Researcher: The target is a glutathione transferase from Acorus calamus, and the binder is a nanobody facing a mostly helical site on it.

Target sequence: MKEKKLKFDKAQIEKSERDLINVLEVYEQRLSKNRFLAGEEFTLADLSHLPNSHYIINKTDRGYLFSDRKNVSRWWKEISNRPSWKKVLSSGGNSN

Starting nanobody: EVQLVESGGGLVQAGGSLRLSCVASGITVEEAILAWYRQPPGNERDWVATIYYEGAEYADSVKGRFTVSRDNAKNTLYLQMNSLEPEDTATYYCWDVNNLIWGQGTLVTVSS

How do they meet?

Modeller: The nanobody's three CDR loops and part of its framework lie against the target, mainly along target residues I57 to S67 and S73 to S90. Numbering is sequential along each chain and follows no antibody scheme. All structures and binding outcomes here are computed predictions, not measurements. Each trial is built on and compared with the template, the best design so far.

Researcher: What does A to V at position 35, in CDR1, do?

Modeller: The predicted chance of binding is about the same, so the template keeps alanine. Either side chain only grazes target N58. Binder V97 gains contact with target I57, while binder Y37 loses hydrogen bonds to the target backbone at I57 and K59.

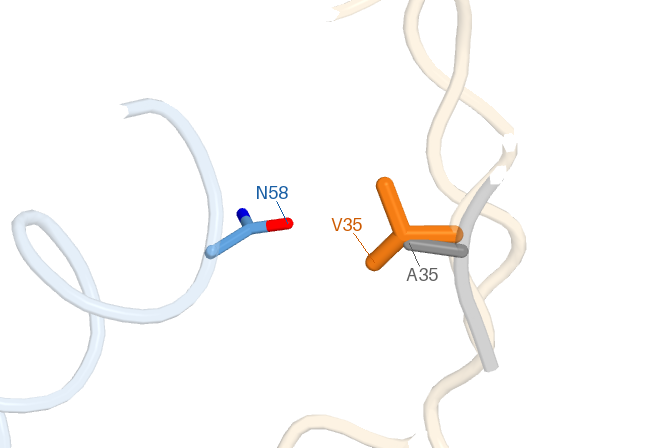
A to V at position 35, with the old side chain gray, the new one orange and target N58 blue. Throughout, dashed lines are the polar contacts of just the one model drawn; the text follows the consensus of the predictions, so the two can differ.

Researcher: And Y to D at position 53, in CDR2?

Modeller: By the model it is more likely to bind, and it becomes the template. Both residues hydrogen-bond to target S90 through their backbone, and binder N99 loses its bond to target N81, so the contacts don't explain the gain.

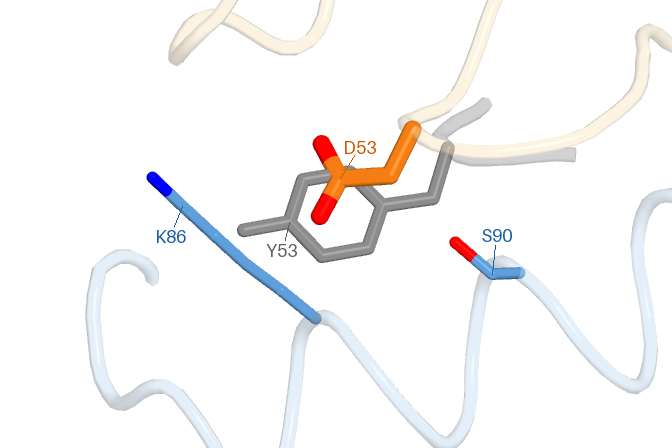
Y to D at position 53, with target K86 and S90.

Researcher: What about Y to F at position 52, next door?

Modeller: Binding becomes far less likely in the prediction, so tyrosine stays. It hydrogen-bonds to target H54 and N58 and rests against L89, whereas the mutant cannot be placed reliably. Phenylalanine lacks only the hydroxyl, which suggests those bonds matter.

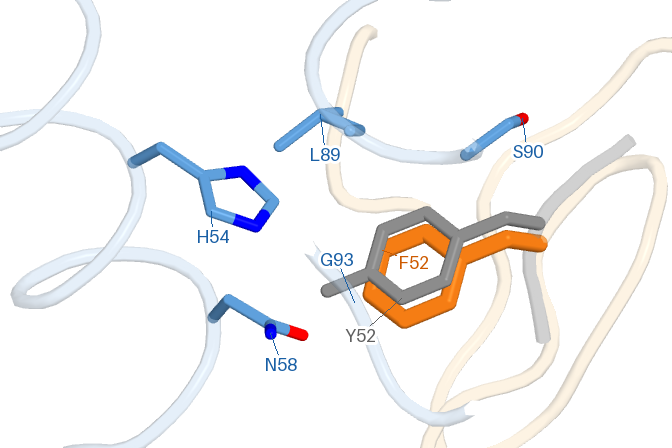
Y to F at position 52, with target H54, N58 and L89.

Researcher: Suppose Y to F at position 52 comes with E to D at position 54?

Modeller: The model finds this pair far less likely to bind too, and it is dropped. No dependable structure shows whether binder residue 54 keeps its backbone bond to target S90. Losing the tyrosine hydroxyl could account for the result by itself.

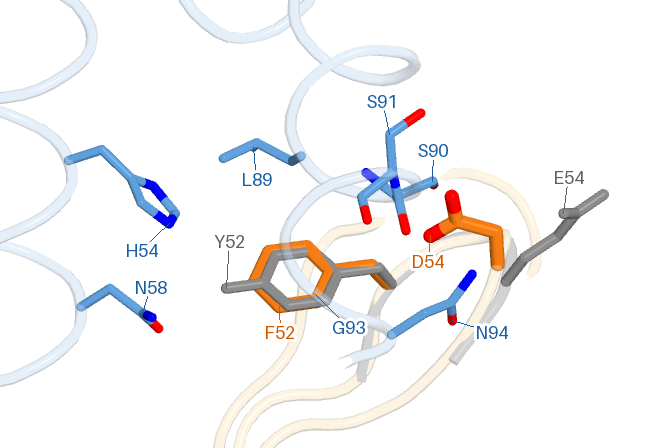
Y to F at position 52 and E to D at position 54, overlaid on the earlier pose, with target H54, N58 and S90.

Researcher: How does I to Q at position 33, in CDR1, fare?

Modeller: It raises the predicted likelihood of binding and is carried forward. Isoleucine brushes target K86 and L89, and glutamine also lightly reaches H54 and S80. Binder Y52 now leans on target H54, though binder N98 loses a bond to the target's S80 backbone. An amide may suit this partly polar patch better.

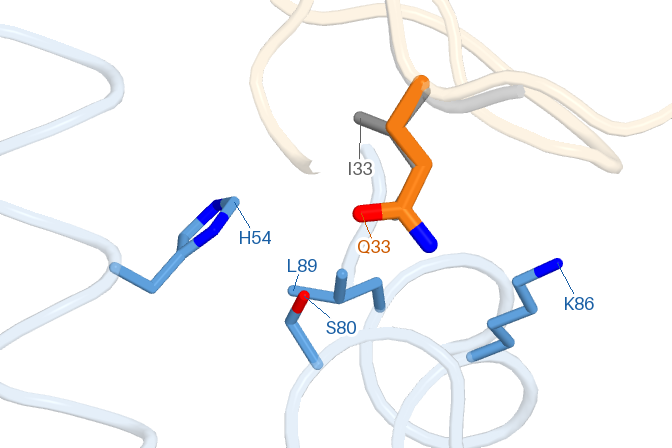
I to Q at position 33, with target H54, S80, K86 and L89.

Researcher: What of A to G at position 32, in CDR1, with E to F at position 54, in CDR2?

Modeller: That design is less likely to bind, by the model, and neither mutation is kept. Position 32 has no steady target contact either way. Phenylalanine lies against target L89 and S90, but its backbone bond to S90 is gone, as is binder E31's to target K86.

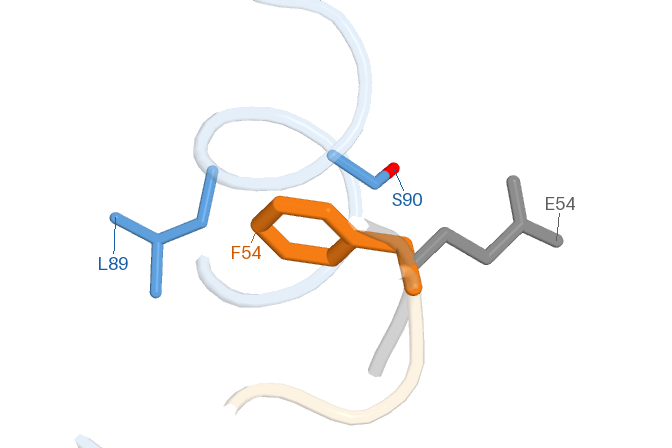
E to F at position 54, with target L89 and S90.

Researcher: And E to F at position 54 alone?

Modeller: Again the model makes binding less likely, so glutamate stays. The ring contacts target L89, S90 and G93, and the same backbone bonds disappear. Accommodating its bulk may shift the loops, costing more than the new packing returns.

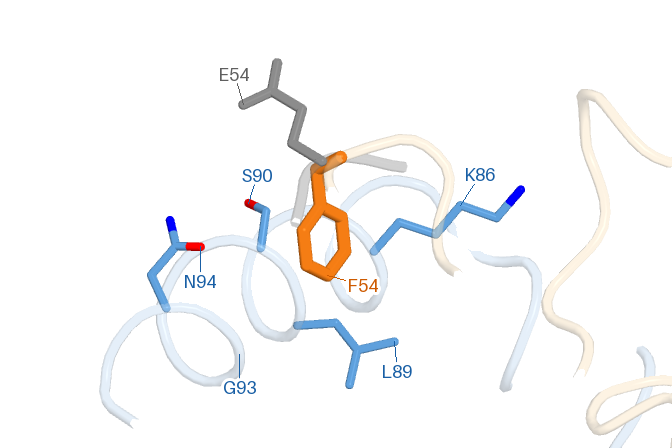
E to F at position 54, with target K86, L89, S90 and G93.

Researcher: What happens with G to S at position 55, in CDR2?

Modeller: The predicted chance of binding falls, and the template is unchanged. Glycine has no steady contact and serine only skims target S90, which leaves the drop unexplained.

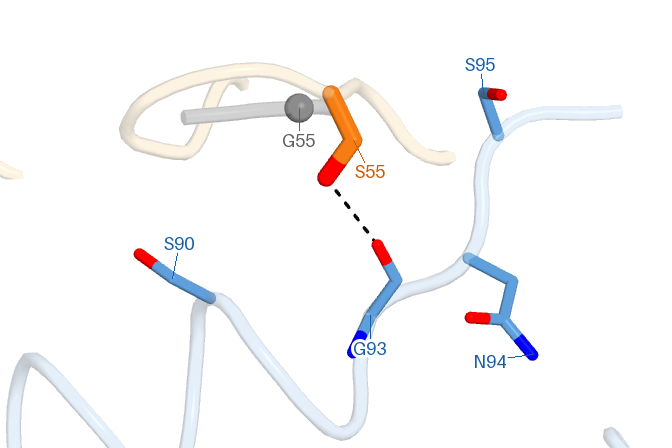
G to S at position 55, with target S90 and G93.

Researcher: How about Y to L at position 52 with E to D at position 54?

Modeller: The pair is predicted to be far less likely to bind and is discarded, with no trustworthy placement. Leucine cannot make tyrosine's hydrogen bonds to target H54 and N58, and has no ring to lay against H54, L89 and G93. That is a plausible cause, but this trial doesn't separate the mutations.

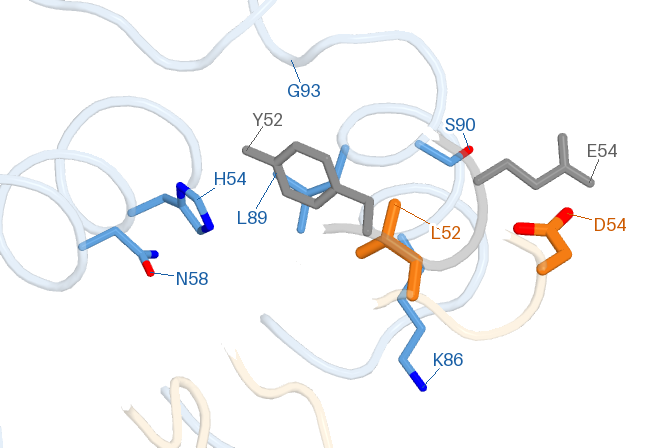
Y to L at position 52 and E to D at position 54, with target H54, N58, L89 and S90.

Researcher: And T to S at position 50 with E to Q at position 57, both in CDR2?

Modeller: Far less likely to bind, by the model, so the template stands. There, binder T50 hydrogen-bonds to and presses against target N58, while binder E57 forms a salt bridge with target K59 and touches N94. The variant's position is uncertain. Serine gives up a methyl group and glutamine the charge, and either loss could matter.

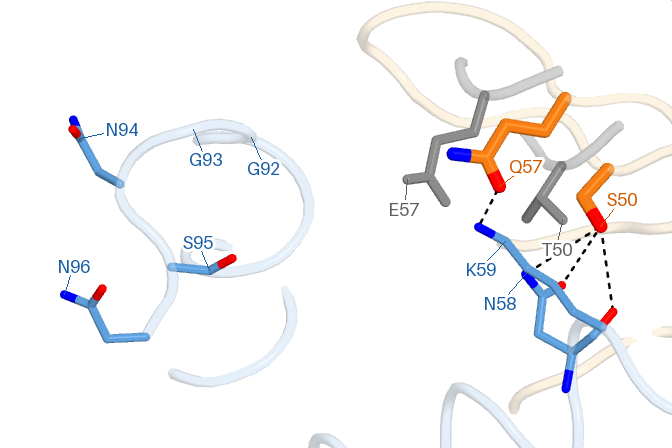
T to S at position 50 and E to Q at position 57, with target N58, K59 and N94.

Researcher: What does E to L at position 57 do?

Modeller: It sharply lowers the modelled likelihood of binding and is not kept. No reliable complex emerges. Leucine has no charge to pair with target K59, which points to the salt bridge as important.

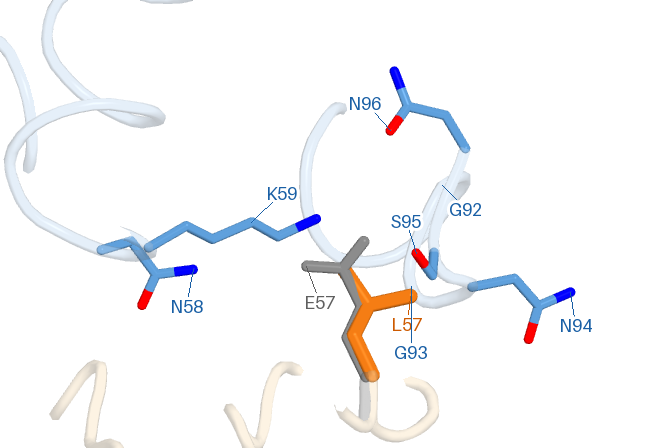
E to L at position 57, overlaid on the earlier pose, with target K59 and N94.

Researcher: What about T to Y at position 50 with Y to Q at position 58, also in CDR2?

Modeller: The model rates binding far less likely, and both are left behind. It cannot settle on an arrangement. Binder Y58 has no steady target contact, so I suspect the large tyrosine crowds target N58 where threonine fitted, though neither mutation is isolated.

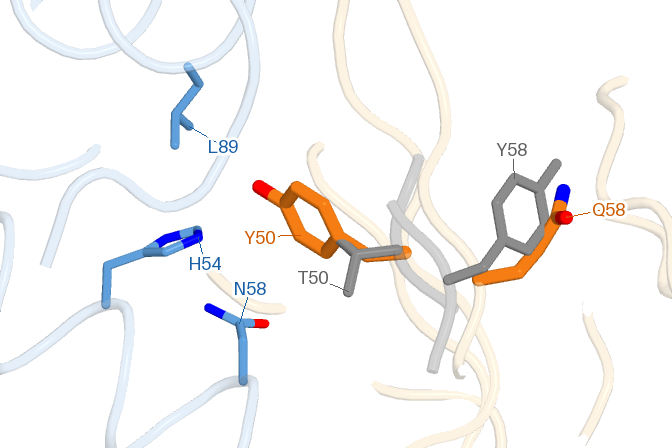
T to Y at position 50 and Y to Q at position 58, with target H54, N58 and L89.

Researcher: And G to S at position 55 with N to P at position 98, in CDR3?

Modeller: Together they make binding more likely, by the model, and both enter the template. Where glycine had no steady contact, serine hydrogen-bonds to the target backbone at L89 and S90 and nestles against S90 and G93. Proline gives up asparagine's bond to target S80 but stays against N81. Serine alone did worse, so proline seems to help, perhaps by stiffening CDR3. Whether it would help without serine is unknown.

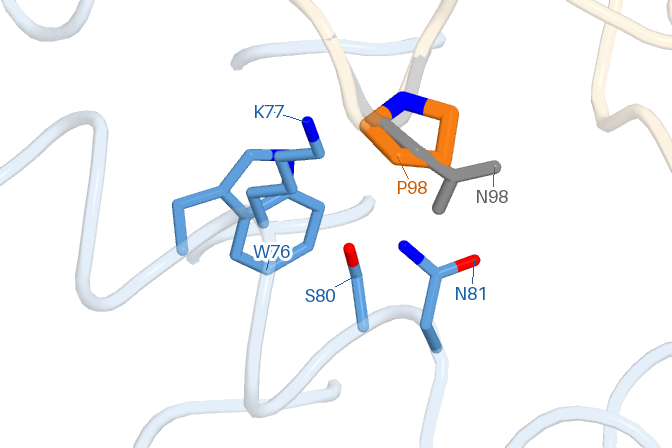
N to P at position 98, with target S80 and N81.

Researcher: How does A to T at position 56, in CDR2, turn out?

Modeller: It comes out less likely to bind in the prediction, so alanine remains. Alanine just reaches target G93, and threonine has no steady contact. So faint a contact explains little.

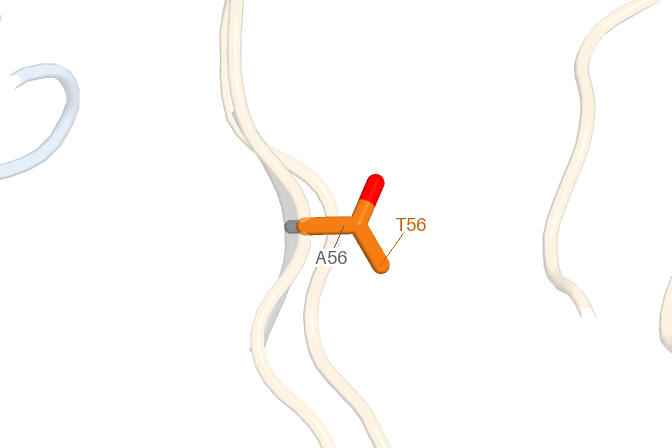
A to T at position 56, with no target residue near enough to draw.

Researcher: What about Q to V at position 33?

Modeller: The computed chance of binding drops steeply, and glutamine stays. In this template it hydrogen-bonds to the backbone of target S80, which valine's side chain cannot do, and the mutant has no reliable placement. Isoleucine was tolerated in earlier templates, so valine's shorter reach or the changed surroundings may also count.

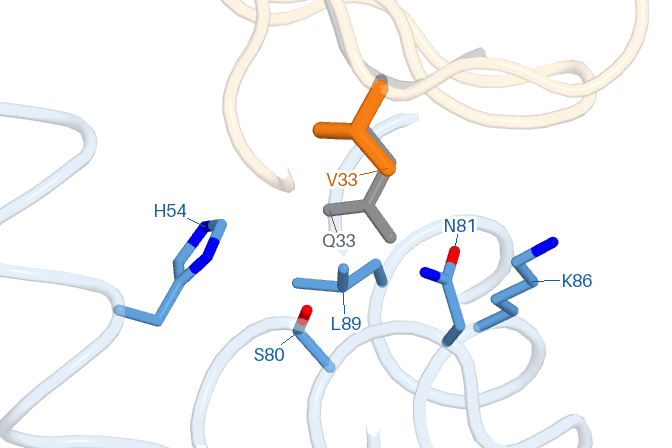
Q to V at position 33, overlaid on the earlier pose, with target H54, S80 and L89.

Researcher: And A to E at position 35 with E to Y at position 57?

Modeller: By the model, this variant is far less likely to bind, and it is set aside. Its bound structure is unclear. Tyrosine removes the charge that paired with target K59, while glutamate puts bulk and charge where alanine grazed target N58. Either could contribute.

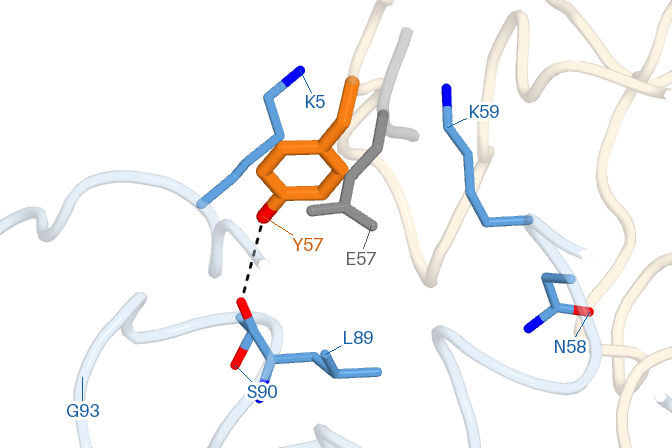
E to Y at position 57, with target N58 and K59.

Researcher: Which design is best overall?

Modeller: The one carrying I to Q at position 33, Y to D at position 53, G to S at position 55 and N to P at position 98. It is predicted to be far more likely to bind than the starting nanobody, and its interface is modelled with confidence.

Final sequence: EVQLVESGGGLVQAGGSLRLSCVASGITVEEAQLAWYRQPPGNERDWVATIYDESAEYADSVKGRFTVSRDNAKNTLYLQMNSLEPEDTATYYCWDVPNLIWGQGTLVTVSS

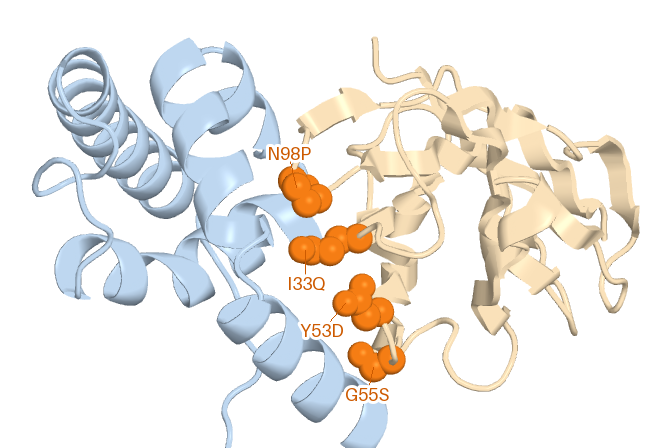
The final complex, with the target pale blue, the binder pale orange and side chains that differ from the start as orange spheres.

Researcher: So what does this target want from a binder?

Modeller: The predictions favor well-placed polar groups: a tyrosine at binder position 52 for target H54 and N58, a glutamate at 57 for target K59, and a glutamine at 33 for the target's S80 backbone. They also favor aspartate at 53, serine at 55 when paired with proline at 98, and probably threonine at 50.

Binder Y37, W47 and W95 hydrogen-bond to the target backbone from I57 to T60, and binder L100 sits against target I57, F66 and W76, though no trial tests these positions. The predictions argue against removing the hydroxyl at binder position 52 or the charge at 57, and against valine at 33, phenylalanine at 54 or threonine at 56.